# Binder design review: the X8 domain-containing protein

A tryptophan is the most distinctive residue of this site, offering its broad indole ring for a binder to pack against. It belongs to the target, an X8 domain-containing protein from the plant group Pentapetalae, and the binder is a helical minibinder of 88 residues.

Target sequence: MRVNAQGQMEWCVAKPGTLTEQLINNLNYACSIVDCQIISTRGACYSPDNIYNMASVVMNLYYQAEGRNFWNCNFGDSGLVAITDPSYGSCKYEFRM

Starting design: GKSLREVLEEVIEEVEKLVEAGSEKLGEEVLEVIAKKLSEAEEKYKEQFEFLTSGLVEIAKAAGEMSSEELIEALRKPVKNLKKFLAN

Here is the predicted structure of the unmutated complex.
């Protein structure tokens, strides 16, 4: 499993300003590969008024599940690797040790 | 032009053949396959095709920074994921 050169924890989120159509594409792709129950209506990251957050959560699930390789956060150049935990409220972004 | 499914299936098939062959120019050959299939895709699918193949392209562009074994292993997951995407 790759880590960055400093051994820092890394998450994948959508770049600010990513268009809704792209966010939906990212979400649909990621959810075709990973379990997206966390953004279902009973999931801790369910946020129907904030597609940016829901797409980012599942993009990160995909990123973590695939091994955090640099290409796993690309999403058509709409992904951004963050080194600060993007979790908020009850919504905890996954990090796989 | 070809449908999205057709060009993606062809990318999968060709990349799997290249991985199995173990070519010393694997990265260049993967890029050539993707460029060819992009040109064969119907215009309305080109953007989505580029999105779905971007992981393979990034790995192939980084081929000079990897050993042959690393490159082969890196390519296996995006291919498997494309198959999984198409199965849905």
């Amino acid at each position: 499993m790759r880590v960055n050169a400093q051994g820092q924890m890394e998450w994948c989120v959508a770049k600010p300003g990513t268009l809704t159509e792209q966010l939906i594409n990212n979400l649909n792709y990621a959810c075709s590969i990973v379990d997206c129950q966390i953004i279902s209506t009973r999931g801790a990251c369910y946020s129907p008024d904030n597609i940016y957050n829901m797409a980012s959560v599942v993009m990160n699930l995909y990123y973590q599940a695939e091994g955090r390789n640099f290409w796993n956060c690309n999403f058509g150049d709409s992904g951004l690797v963050a080194i600060t935990d993007p979790s908020y409220g009850s919504c905890k972004y996954e990090f796989r040790m | 032009g070809k449908s999205l499914r057709e060009v993606l299936e062809e990318v999968i098939e060709e990349v799997e053949k290249l991985v199995e062959a173990g070519s010393e120019k694997l990265g260049e050959e993967v890029l050539e396959v993707i460029a060819k299939k992009l040109s064969e895709a119907e215009e309305k699918y080109k953007e989505q095709f580029e999105f779905l193949t971007s992981g393979l392209v990034e790995i192939a562009k980084a081929a000079g920074e990897m050993s042959s074994e690393e490159l082969i292993e890196a390519l296996r997951k995006p291919v498997k994921n494309l198959k999984k995407f198409l199965a849905n």

All structures and outcomes here are computed predictions, with no experimental confirmation.

The starting design meets the target mainly through helices 3 and 4. Binder E58, I59 and A74 gather around the tryptophan, W71, while binder F51, L52 and F85 lie against target Y29. Helix 4 also reaches target I33, Y62 and E66. Each variant is made from, and compared with, the best design so far, called the parent sequence. Mutations always refer to the binder.

Variant 1. The binder with K77R is predicted to be a stronger hit than the parent sequence. On helix 4, K77 rests against target E66, and arginine keeps that contact while adding a salt bridge. Its longer reach and broad guanidinium group probably meet the carboxylate more easily. K77R is carried forward.

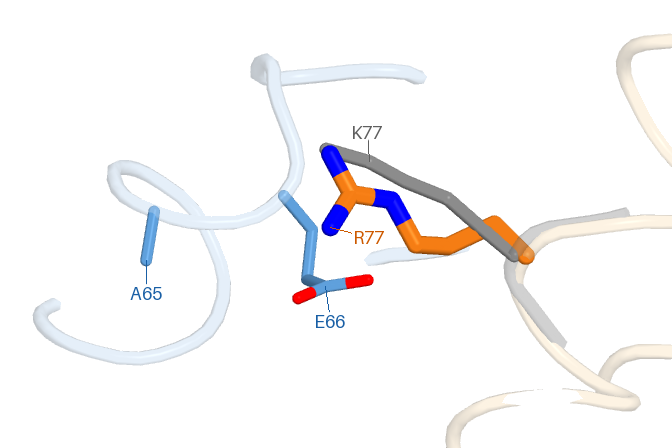
K77R beside target A65 and E66, with the old side chain in gray, the new one in orange and target residues in blue. These views use one predicted model apiece and draw its polar contacts as dashes; some don't hold up in repeat predictions, and the text doesn't count them.

Variant 2. Here N81Q is examined, and predicted binding is greatly diminished. N81, on helix 4, sits against target I33 and hydrogen bonds to target Y62 and E66. The variant cannot be placed reliably on the target, so its contacts are unknown. Glutamine carries the same amide one carbon farther out, which suggests that the position of this group matters. N81 stays.

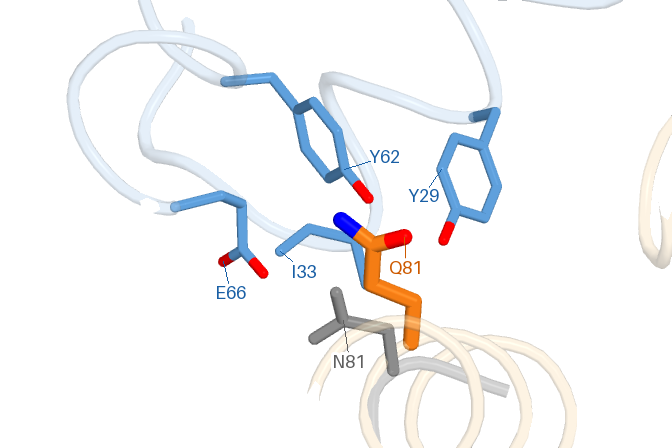
N81Q, laid onto the earlier design's pose, with target Y29, I33, Y62 and E66.

Variant 3. Adding K84L to the binder is expected to make binding weaker. K84, on helix 4, both touches target I33 and donates a hydrogen bond to its backbone. Leucine keeps the packing but has no donor in its side chain, a likely reason for the decline. K84 is retained.

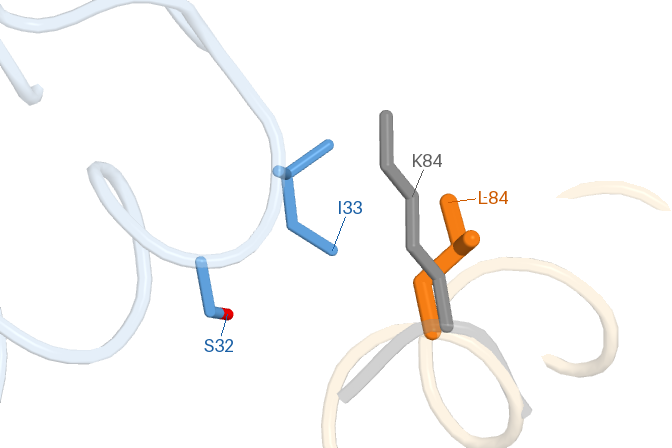
K84L with target S32 and I33.

Variant 4. Against the parent sequence, the I59Y variant loses heavily on predicted affinity. I59, on helix 3, lies against target W71. With tyrosine the model finds no trustworthy arrangement of the complex, perhaps because the large ring does not fit the space that isoleucine fills. The mutation is dropped.

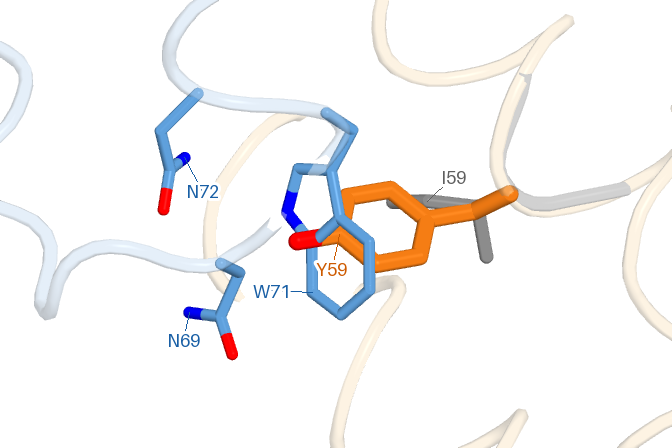
I59Y, laid onto the earlier design's pose, with target N69, W71 and N72.

Variant 5. K84I appears to impair modelled binding. Like leucine, isoleucine stays in contact with target I33 but gives up the backbone hydrogen bond. The agreement suggests that hydrophobic contact alone cannot replace the lysine's amine, and K84 stays.

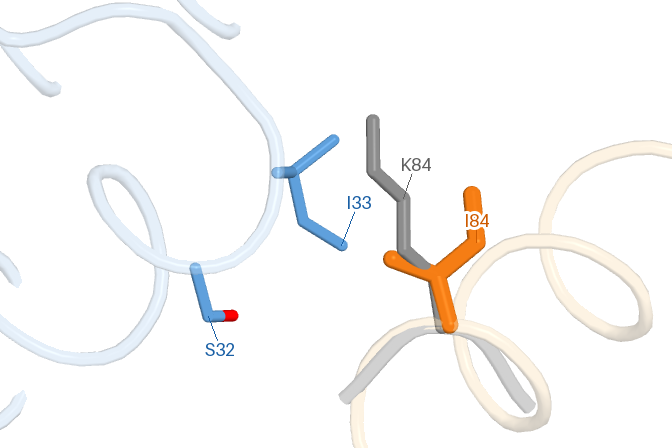
K84I with target S32 and I33.

Variant 6. For F85Y, the computed call is far better. Both rings reach from helix 4 to target Y29, and elsewhere binder Q48 gains a hydrogen bond to target N25. The added hydroxyl shows no hydrogen bond of its own to the target, so the local contacts do not explain the size of the gain. A small shift in how the binder sits is one possibility. F85Y joins K77R in the parent sequence.

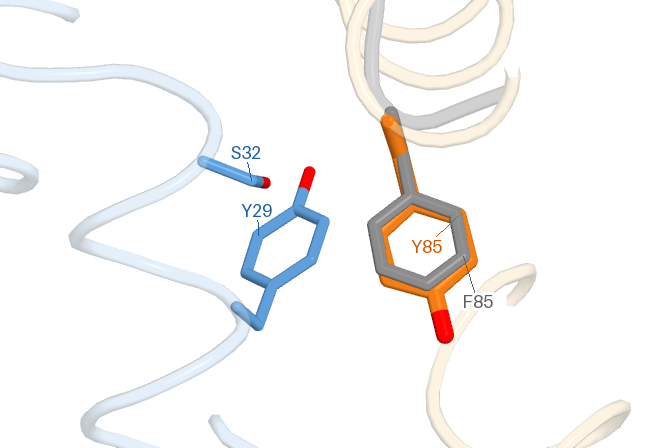
F85Y with target Y29 and S32.

Variant 7. The binder with I59A is predicted to be a weaker hit than the parent sequence. Isoleucine reaches target W71, whereas alanine makes no consistent contact with the target. Its methyl group is presumably too short to cover the indole. I59 stays.

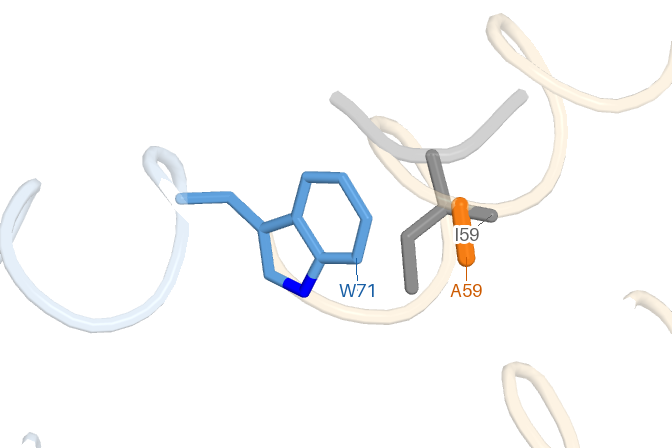
I59A with target W71.

Variant 8. The next mutation is Q48Y, and modelled binding is sharply diminished by it. Q48, on helix 3, hydrogen bonds to target N25. Tyrosine only leans on that residue, which binder F51 now also touches. A bulky ring seems a poor substitute for a flexible amide at this polar spot, and Q48 is kept.

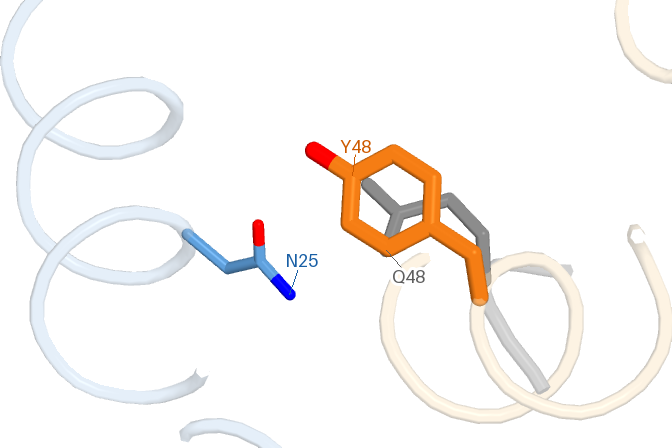
Q48Y with target N25.

Variant 9. Introducing N81G is expected to make binding much weaker. Glycine removes the side chain that meets target I33 and bonds to target Y62 and E66, and the resulting complex is too uncertain to interpret. Glycine may also loosen helix 4. The parent sequence is unchanged.

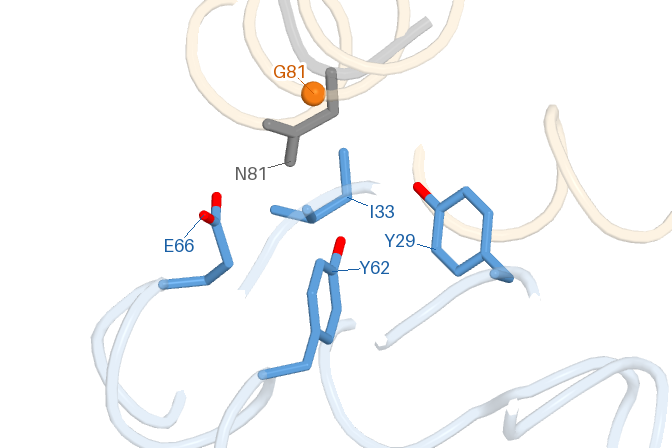
N81G with target Y29, I33, Y62 and E66.

Variant 10. Against the parent sequence, the I59V variant loses by a wide margin on computed affinity. Valine still touches target W71, but binder E58 no longer packs against that ring, and binder F51 picks up target Q22 and N25. This may reflect a less favorable seating of helix 3, although the contacts do not clearly explain why valine costs more than the smaller alanine. I59 is retained.

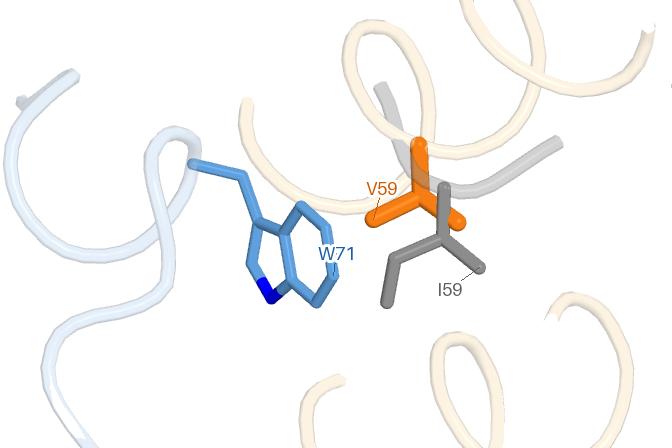
I59V with target W71.

Variant 11. Q48L appears to impair predicted binding. Leucine only grazes target N25 and cannot hydrogen bond to it, and binder K84 loses its bond to the backbone of target I33. New contacts from binder F51 to target N25 and from binder N88 to target S32 apparently do not compensate. Q48 stays.

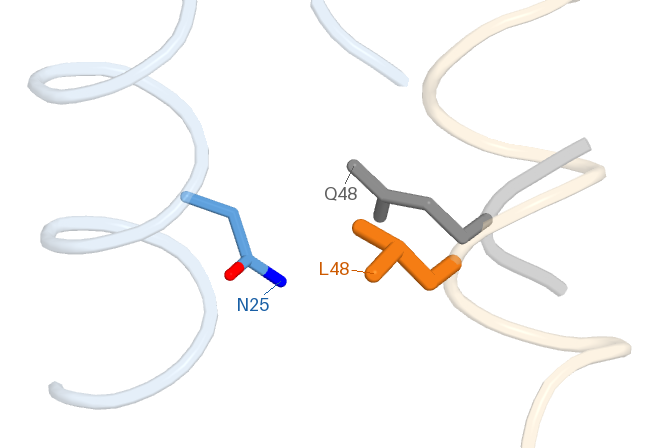
Q48L with target N25.

Variant 12. For F51P, the computed call is essentially no difference. F51, on helix 3, spreads across target N26, Y29, F75 and G76, of which proline keeps only G76. Binder Q48 loses its hydrogen bond to target N25, and binder E47 comes near the like-charged target E21. However, binder S54 gains packing and a hydrogen bond with target N74, which may offset these costs and proline's tendency to disturb helices. The parent sequence keeps F51.

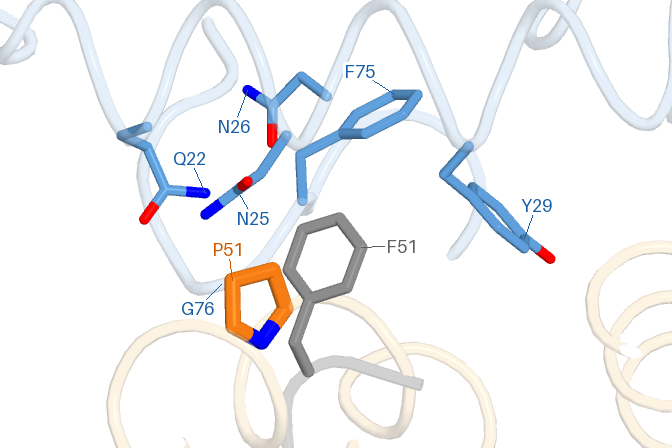
F51P with target Q22, N25, N26, Y29, F75 and G76.

Variant 13. The binder with Y85T is predicted to be a much weaker hit than the parent sequence. Tyrosine lies against target Y29, while threonine only brushes target Y29 and S32. A hydroxyl on a short side chain seems unable to stand in for the ring's reach and surface. Y85 stays.

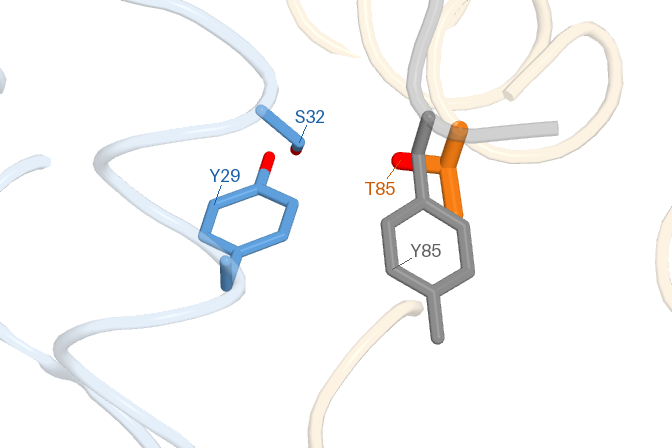
Y85T with target Y29 and S32.

Variant 14. Here N81H is examined, and predicted binding falls steeply. Histidine preserves the contact with target I33 and the hydrogen bonds to target Y62 and E66, and it packs against those two as well. Elsewhere, binder R77 loses its packing against target E66, and binder F51 gains target N25. The larger ring may crowd the area around E66, but the contacts account only partly for so large a drop. N81 is kept.

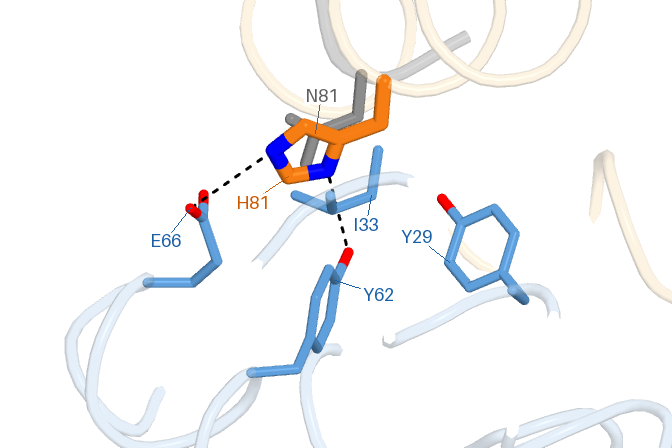
N81H with target Y29, I33, Y62 and E66.

Variant 15. Adding N81L is expected to make binding far weaker. Leucine roughly resembles asparagine in shape but cannot hydrogen bond to target Y62 or E66. No dependable bound structure emerges, so the cost of leaving those polar groups unpaired remains an inference. The mutation is dropped.

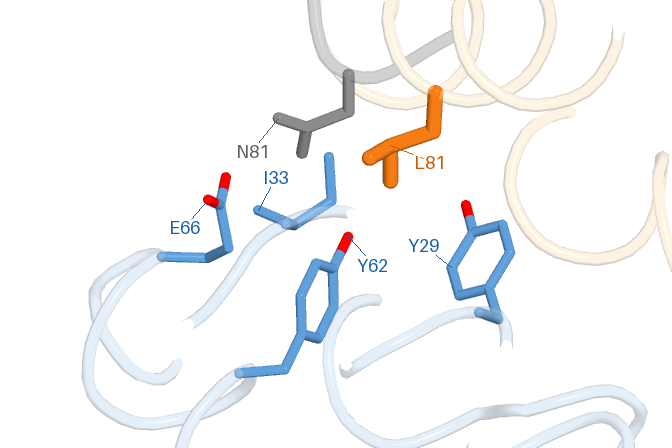
N81L with target Y29, I33, Y62 and E66.

Variant 16. Against the parent sequence, the F51M variant wins on predicted affinity. Methionine keeps phenylalanine's contacts with target N26, Y29, F75 and G76 and extends them to N25. Binder S54 now meets target N74 and hydrogen bonds to the backbone of target G76, while binder Q48 trades its hydrogen bond to target N25 for packing. The flexible side chain may let helix 3 settle more closely against the target's loop. F51M is carried forward.

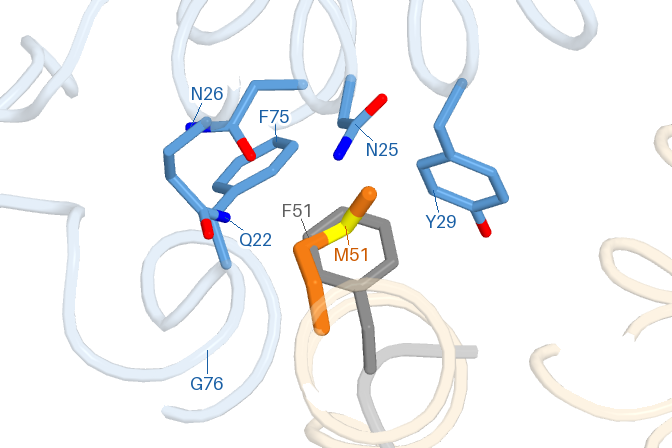
F51M with target Q22, N25, N26, Y29, F75 and G76.

The best design overall combines F51M, K77R and F85Y. It has a confidently modelled interface and is predicted to bind far better than the starting design.

Final design: GKSLREVLEEVIEEVEKLVEAGSEKLGEEVLEVIAKKLSEAEEKYKEQFEMLTSGLVEIAKAAGEMSSEELIEALRRPVKNLKKYLAN

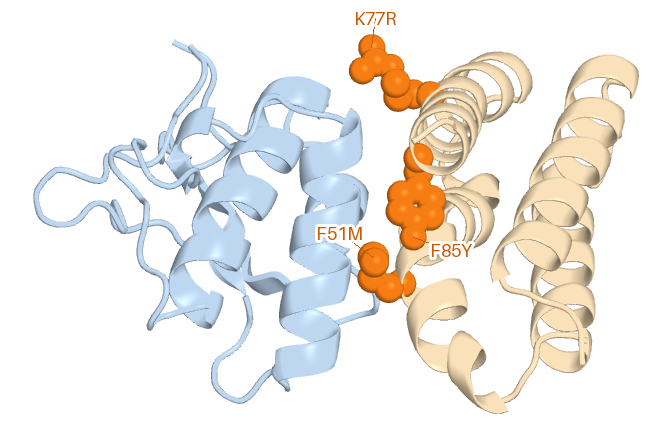
The whole final complex, with the target in pale blue, the binder in pale orange and the side chains changed by F51M, K77R and F85Y as orange spheres.

On helix 4 of the binder, the predictions favor asparagine at 81, hydrogen bonded to target Y62 and E66. Glutamine, histidine, leucine and glycine all fare far worse, so both size and polarity seem to matter. They also favor arginine at 77 for a salt bridge to target E66, and lysine at 84, rather than leucine or isoleucine, to reach the backbone of target I33. At 85, against target Y29, tyrosine ranks well above both phenylalanine and threonine.

On helix 3, the predictions favor isoleucine at 59 against target W71, with both smaller and larger replacements ranking lower. Glutamine at 48 suits target N25 better than tyrosine or leucine, although its hydrogen bond appears dispensable. Position 51 is more tolerant, and flexible methionine does best of the residues tried between target Y29 and the F75–G76 loop. The changes to avoid, on these predictions, are replacing N81, resizing I59, removing the ring at 85 and putting hydrophobic side chains at 48 or 84.